# Fitting a minibinder to a Suppressor of fused-like domain

The surface this binder covers has three parts: an exposed strand edge, a helix face lined with largely nonpolar side chains, and flanking loops and turns that carry aromatic, proline and acidic residues. It belongs to a Suppressor of fused-like domain-containing protein from Actinomycetes, and the sequence used here may be a single domain of that protein. The binder is a 64-residue miniprotein with four strands.

Target sequence: MATGEDARIAALERHVREFWQGHAVEPVTWEDNPVLDLAPGFATYRVAPRNEGEGWTYVTVGSSVHEAGGGTEFFLVAPTAERAHAETLGMVSHLHSFEEYRLDVGSVIDLGGPWTDGSRMDHLLVSPPYPYGPALEWAPEEAGGARFLWLLPIHRSEAALIGTESLDAFEELLEAEGVNVLDLDRPPLF

Starting binder sequence: MTIRLTWRWEKTEDGILKFDYEVRVDDDDYIEIVIVKDKDDGKVYEKIIRRNGDEEEVQETVIR

Structure prediction before any mutation:
């Protein structure tokens, strides 16, 4: 029997597929890591690039479903398709479900190692999806009005700046220096 | 807020899938989450271990 949660999950999936229309969008269906099985209806979707210049997107559907308001869904964009990105989203979604670890814009996750193979970036920043726009960020009412937030890879020194100064200070430096945060090989700001 | 996330994954010879991750805000207080999927019954078990200094609280739940 379909529930209100099933309808929200279907609407979230539709939101994802509509935003990435023209991409191959497939659920990640691995049976051998239980972090992907933590909640009924939760799934991570993998969005293939349309060409070699685009990244692979991993995006949650169902992270937001048990929250009273709109709740939060997460995504990240990676240079290669790696199983680890779905695991990261599973962990992030699950830890977000604990009130004491609820994530929001400006939260920083220290991964203790590279976020993807070959990268020097070892932190993720929970960020509004500025390059992707409000059409992705704000799901429609039938999807509970969920907010899609970006897990932006950042360097350790950048995470330190956010912690000592502020997210606004970091964002102002990115803008002032003309940093392309979509460049997944970018050097640290300092 | 900055959290430190560490994890390990294990598939035992008898087919138990174990994913163990720790969420740490500081040295004294953290949460460890152990997720186990038993291939025999297909159920997913969650063990939540909260540590406050030397004290430990354990919660176990069947998720699915």
């Amino acid at each position: 029997m379909a529930t209100g949660e099933d309808a929200r999950i279907a609407a979230l999936e539709r939101h994802v597929r509509e935003f990435w229309q023209g991409h191959a969008v497939e659920p990640v269906t691995w049976e051998d890591n239980p972090v992907l099985d933590l909640a009924p209806g939760f799934a991570t979707y993998r969005v293939a690039p349309r060409n070699e210049g685009e990244g692979w997107t991993y995006v949650t559907v169902g992270s937001s479903v048990h929250e009273a308001g709109g709740g939060t869904e997460f995504f990240l964009v990676a240079p290669t398709a790696e199983r680890a990105h779905a695991e990261t989203l599973g962990m992030v979604s699950h830890l977000h479900s604990f009130e004491e670890y609820r994530l929001d814009v400006g939260s920083v996750i220290d991964l203790g190692g590279p976020w993807t193979d070959g990268s020097r970036m070892d932190h993720l920043l929970v960020s509004p999806p500025y390059p992707y726009g409000p059409a992705l960020e704000w799901a429609p009412e039938e999807a509970g009005g969920a907010r899609f937030l970006w897990l932006l890879p950042i360097h350790r020194s950048e995470a330190a700046l956010i912690g000592t100064e502020s997210l606004d200070a970091f964002e102002e430096l990115l803008e002032a220096e003309g940093v392309n945060v979509l460049d997944l090989d970018r050097p640290p700001l300092f | 807020m900055t959290i430190r996330l560490t994890w390990r994954w294990e598939k035992t010879e008898d087919g138990i899938l174990k994913f163990d991750y720790e969420v740490r805000v500081d040295d004294d207080d953290y949460i460890e989450i152990v997720i186990v999927k038993d291939k025999d019954d297909g159920k997913v078990y969650e063990k939540i271990i909260r540590r406050n200094g030397d004290e430990e609280e354990v919660q176990e739940t069947v998720i699915r």

Every structure and every effect on binding described here is predicted by computation, and none is measured. Each design is made from the best one so far, called the incumbent, and is compared with it.

## The strand edge and the helix face

The first design puts asparagine in place of Leu5, on the binder's first strand. The leucine rests against the target's Met91 and Ile109, while its backbone hydrogen-bonds to that of target Asp110. The predicted effect is strongly negative, and the starting design remains the incumbent. The variant cannot be placed reliably on the target. Since asparagine can make the same backbone bonds, the likely trouble is a polar amide sitting where the target offers nonpolar partners.

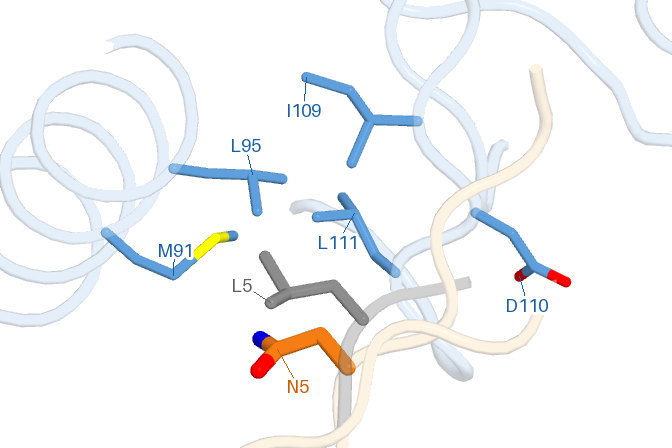
Asparagine in place of binder Leu5, with the old side chain gray, the new one orange, and target Met91, Leu95, Ile109, Asp110 and Leu111 blue. Each close-up shows one of several predicted models, with close polar atoms joined by dashes; the text counts only contacts that most of the models share.

The next design combines histidine in place of Phe19, on the second strand, with arginine in place of Ile33, on the third. The phenylalanine touches target Asn33, Pro34, Val35 and Met91, and the isoleucine lies against target His94 and Phe98. This design ranks far lower and is dropped. No dependable bound arrangement emerges. Both changes bring polar groups into nonpolar packing, which is probably costly, but their shares of the loss cannot be separated.

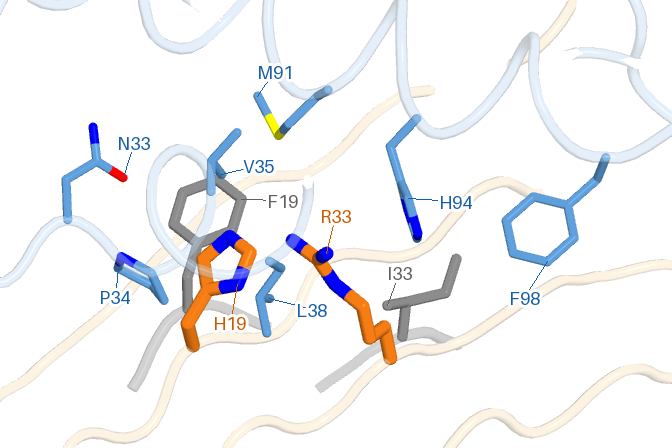
Histidine in place of binder Phe19 and arginine in place of Ile33, near target Pro34, Val35, Met91, His94 and Phe98.

Further along the third strand comes leucine in place of Ile35, whose side chain meets target Pro34, Val35 and Leu38. The change is predicted to strengthen binding, and this design becomes the incumbent. Leucine keeps the proline and valine contacts but gives up target Leu38, while the binder's terminal Arg64 gains contact with target Ala39 and Pro40. Moving the side chain's branch point preserves its greasy character and may let the neighboring tail settle more closely.

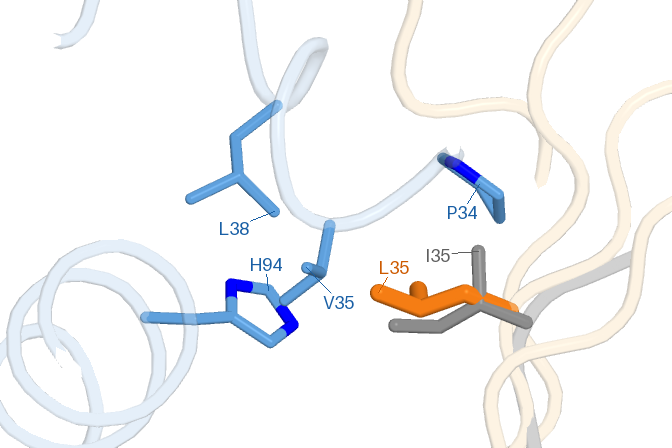
Leucine in place of binder Ile35, beside target Pro34, Val35, Leu38 and His94.

With Leu35 carried forward, a design tries valine in place of Met1 and serine in place of Ile3. The methionine, at the binder's tip, touches target Tyr101 and pairs its backbone with target Val108. The isoleucine, on the first strand, covers target Leu95 and Ile109. The result is far inferior by the score, so neither change is kept. Valine only grazes target Val108 and loses the backbone bond. Serine retains its position's backbone bonds to target Val108 and Asp110 but loses the packing, and binder Leu35 slips off target Val35. Strand pairing seems to need side-chain support, although either change could be responsible.

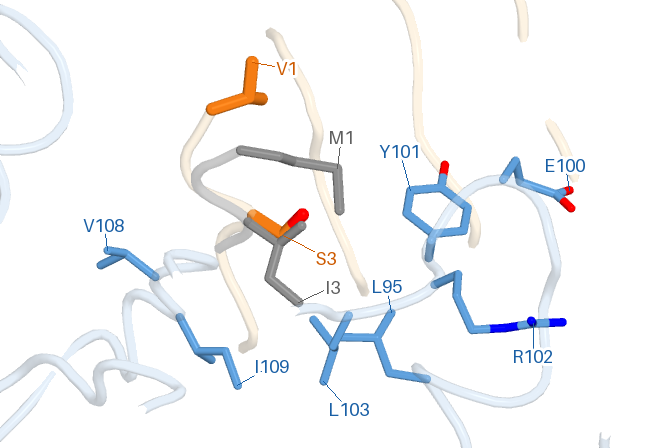
Valine in place of binder Met1 and serine in place of Ile3, near target Leu95, Tyr101, Leu103, Val108 and Ile109.

## The sheet facing target Leu95, Phe98 and Tyr101

On the binder's second strand, Val23 sits against target Leu95 and Tyr101. Arginine in place of Val23 is expected to hurt greatly, and the incumbent stands. The prediction yields no trustworthy complex from which to read contacts. A long, charged side chain presumably finds neither enough room nor enough water here.

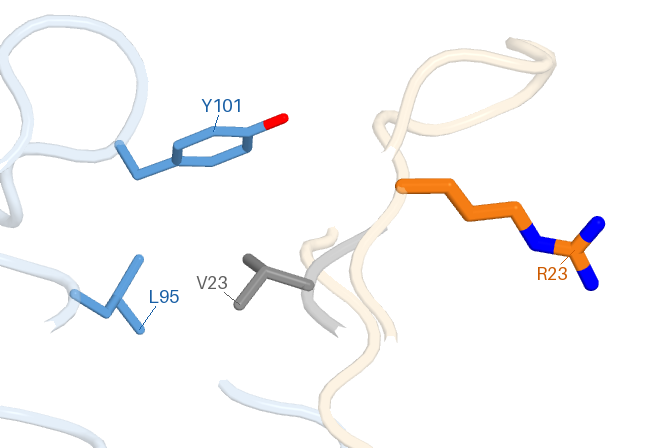
Arginine in place of binder Val23, overlaid on the earlier design's pose beside target Leu95 and Tyr101.

Another design puts alanine in place of Val23, facing the same leucine and tyrosine. It ranks higher and takes over as incumbent. Alanine touches only target Leu95, but hydrogen bonds appear nearby: binder Tyr21 reaches the backbone of that leucine, and binder Asp29 and the backbone of binder Tyr30 engage target Tyr101. Some packing is lost, namely binder Leu5 with target Met91, binder Trp9 with target Asn33, and binder Val25 with target Tyr101. The smaller side chain plausibly lets the sheet reseat itself, so that the benefit arises among its neighbors.

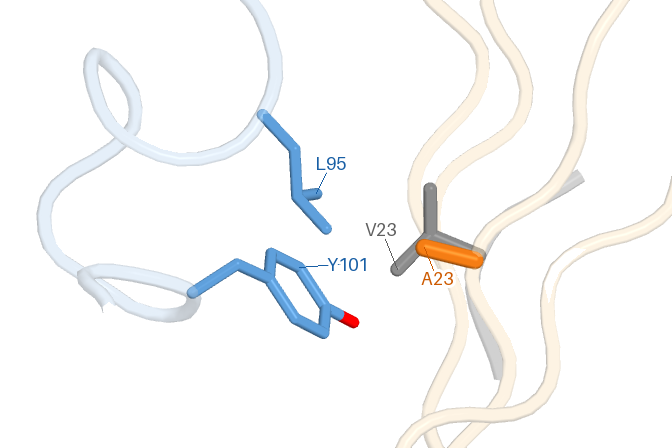
Alanine in place of binder Val23, beside target Leu95 and Tyr101.

Building on Ala23 and Leu35, the next design has tyrosine in place of Leu17 and leucine in place of Val25, at opposite ends of the second strand. Binder Leu17 lies against target Asn33 and Pro34, whereas binder Val25 hardly reaches target Tyr101. The predicted effect is positive, and both changes enter the incumbent.

The new leucine packs against target Tyr101, while the new tyrosine merely brushes target Pro34. Binder Ile3, Leu5 and Ala23 pick up target Ile109, Met91 and Tyr101, respectively, although binder Tyr21 and Asp29 lose their hydrogen bonds to the target. The leucine's longer reach is a tempting explanation, but neither change is tested alone.

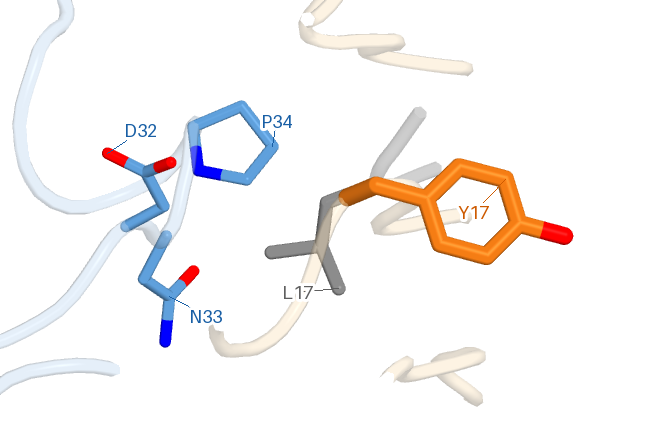
Tyrosine in place of binder Leu17, beside target Asp32, Asn33 and Pro34.

Back on the third strand, a design puts asparagine in place of Ile33, which leans on target His94 and Phe98. This is predicted to weaken binding sharply and is set aside. Asparagine still touches the histidine and even hydrogen-bonds to it, but no longer covers the phenylalanine. Among other shifts, binder Ile16 loses its backbone pairing with target Asp32. A new hydrogen bond apparently cannot repay the loss of nonpolar packing here, a reading consistent with the earlier design carrying arginine at this position.

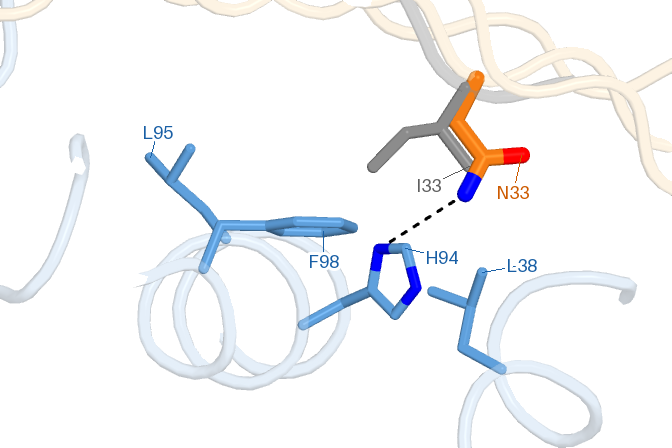
Asparagine in place of binder Ile33, with target Leu38, His94, Leu95 and Phe98.

## The center and rim of the interface

Binder Tyr21, midway along the second strand, contacts target Val35, Met91 and Leu95. With phenylalanine in place of Tyr21, the design ranks about level, and the incumbent is retained. The ring now meets target Met91, His94 and Leu95. The incumbent's tyrosine makes no hydrogen bond to the target, which may be why its hydroxyl is dispensable.

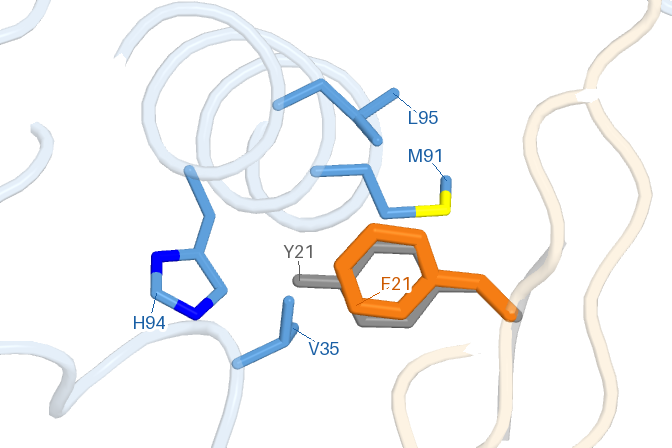
Phenylalanine in place of binder Tyr21, with target Val35, Met91, His94 and Leu95.

On the first strand, tyrosine in place of Thr2 enlarges a residue that touches target Val108. The predicted effect is neutral, so threonine stays. Tyrosine keeps that contact and adds packing and hydrogen bonds with target Asp110 and His123. These extra contacts do not explain the flat result, though exposed polar groups may simply be exchanging water for similar partners.

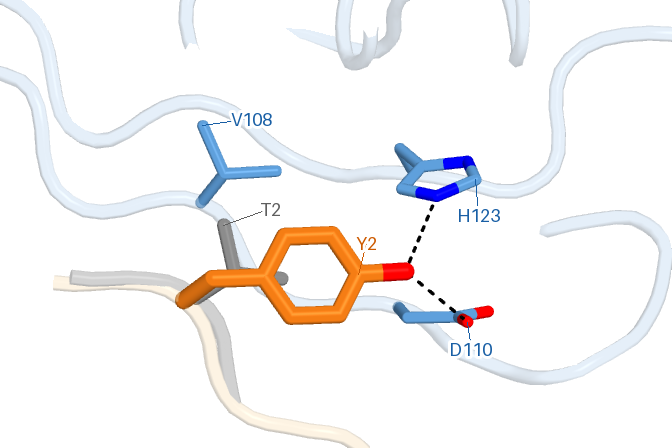
Tyrosine in place of binder Thr2, with target Val108, Asp110 and His123.

Asparagine in place of Asp29 removes a charge from a third-strand residue that only skims target Tyr101. It is expected neither to help nor to hurt, and is not adopted. The asparagine is just as peripheral, suggesting that the target is largely indifferent to this charge.

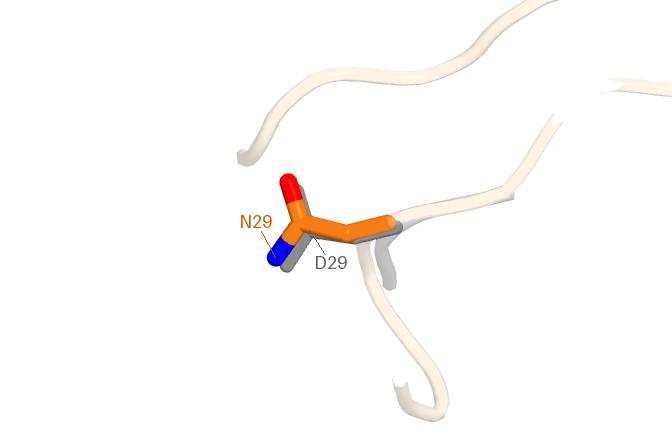
Asparagine in place of binder Asp29, with no target residue near enough to be drawn.

## Along the target's helix and aromatic loop

A further design puts tryptophan in place of Ala23, whose methyl group now touches target Leu95 and Tyr101. It ranks far lower, and alanine remains. The large ring reaches target Met91, Val92, Leu95 and Ile109 but leaves Tyr101. Although some contacts form elsewhere, binder Met1 loses target Tyr101, binder Ile3 loses target Ile109, and binder Ile16 loses its backbone bond to target Asp32. Taken with the valine and arginine results, this suggests that bulk here disturbs the seating of the whole sheet.

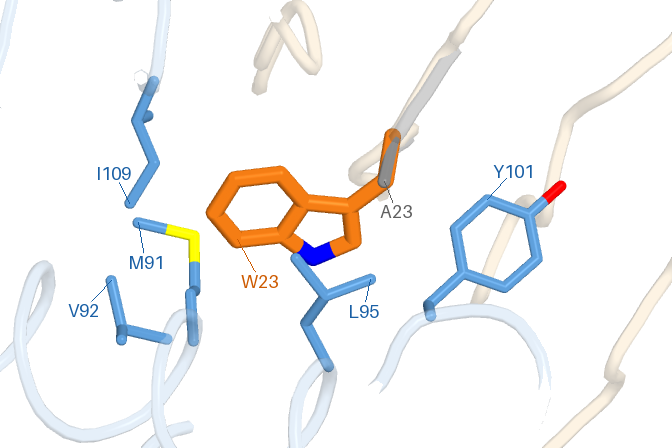
Tryptophan in place of binder Ala23, with target Met91, Val92, Leu95, Tyr101 and Ile109.

Binder Ile31, on the third strand, nestles against target Phe98 and Tyr101, and its backbone hydrogen-bonds to the latter. Tyrosine in place of Ile31 is inferior by the score and is not kept. It touches both rings but loses the backbone bond. Binder Tyr21 regains its hydrogen bonds, while binder Arg50 parts from target Phe98. An aromatic side chain may be too bulky to fit without displacing its neighbors.

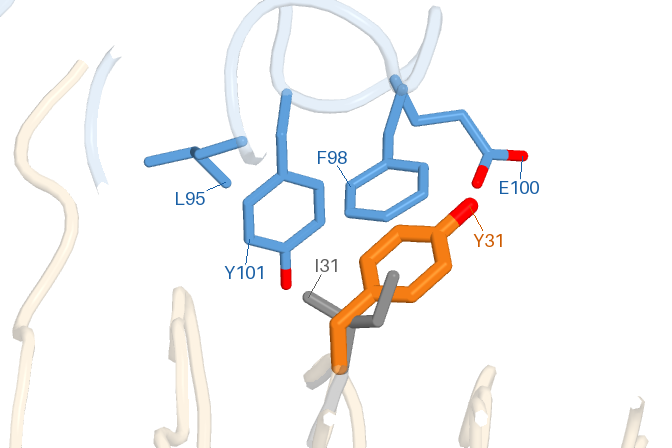
Tyrosine in place of binder Ile31, with target Leu95, Phe98, Glu100 and Tyr101.

The next design pairs lysine in place of Met1 with phenylalanine in place of Tyr21. The methionine rests on target Tyr101 and Leu103, and the tyrosine on target Val35, Met91 and Leu95. Predicted binding is essentially unchanged, and the incumbent holds. Lysine keeps the backbone pairing with target Val108 and trades its packing for a hydrogen bond to the backbone of target Arg102. Phenylalanine makes the same contacts as before. Because that change is neutral alone, the lysine is probably close to neutral too.

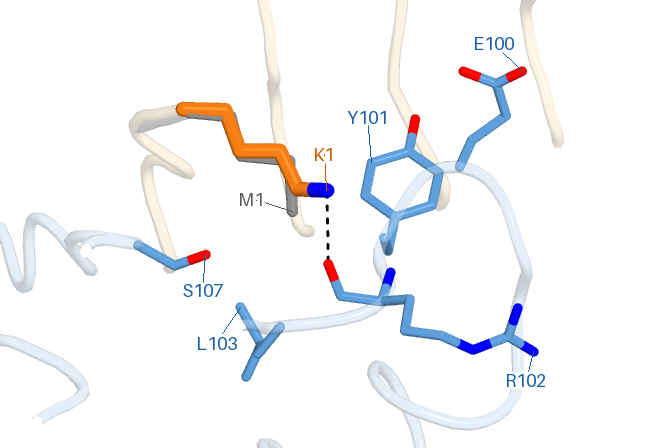
Lysine in place of binder Met1, with target Glu100, Tyr101, Arg102, Leu103 and Ser107.

Phenylalanine in place of Ile31 again alters the residue that meets target Phe98 and Tyr101. The predicted effect is negative, so isoleucine stays. The ring keeps both contacts and the backbone bond, and adds target Glu100. However, binder Ile33 and Arg50 lose target Phe98, and the backbone of binder Tyr30 loses its bond to target Tyr101. With both aromatic replacements ranking lower, size and shape are a likelier cause than tyrosine's hydroxyl.

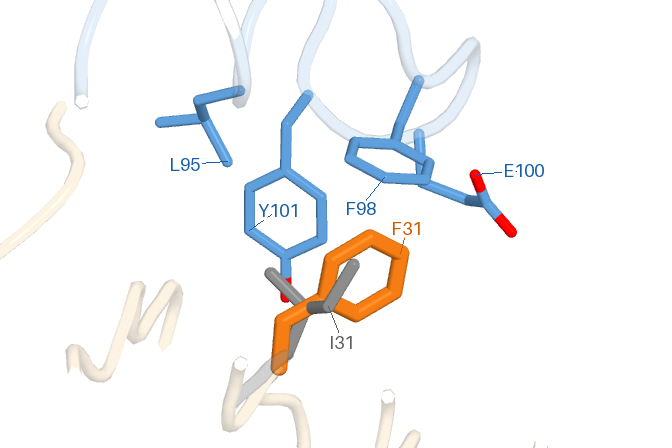
Phenylalanine in place of binder Ile31, with target Leu95, Phe98, Glu100 and Tyr101.

## The whole interface

The best design overall carries Tyr17, Ala23, Leu25 and Leu35. It ranks far higher than the start, and its interface is predicted with confidence.

Final binder sequence: MTIRLTWRWEKTEDGIYKFDYEARLDDDDYIEIVLVKDKDDGKVYEKIIRRNGDEEEVQETVIR

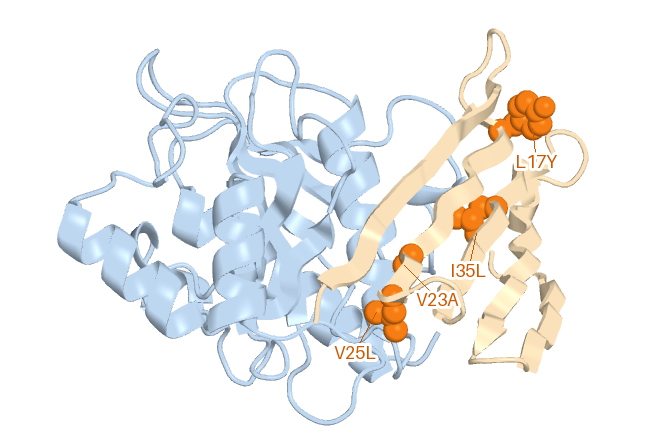
The whole final complex, with the target pale blue, the binder pale orange, and side chains that differ from the start as orange spheres.

The predictions favor a binder whose first strand pairs with the backbone of target Val108 and Asp110, supported by nonpolar side chains at binder positions 3 and 5. Over target Val35 and Met91, the best design has aromatic rings at binder positions 19 and 21, with tyrosine or phenylalanine serving about equally at 21. Leucine is preferred to isoleucine at binder position 35, beside target Pro34, and binder Lys37 and Arg64 form salt bridges with nearby target Asp37.

Around target Leu95, Phe98 and Tyr101, the predictions favor a small residue at binder position 23 and branched aliphatic residues at 31 and 33. Leucine at 25 fits this pattern, though its benefit is seen only together with tyrosine at 17. Binder positions 1, 2 and 29 allow some variation without predicted gain. The changes to avoid are polar or charged groups in the nonpolar center, bulk at position 23 and aromatic rings at 31, even when the new side chain makes additional contacts of its own.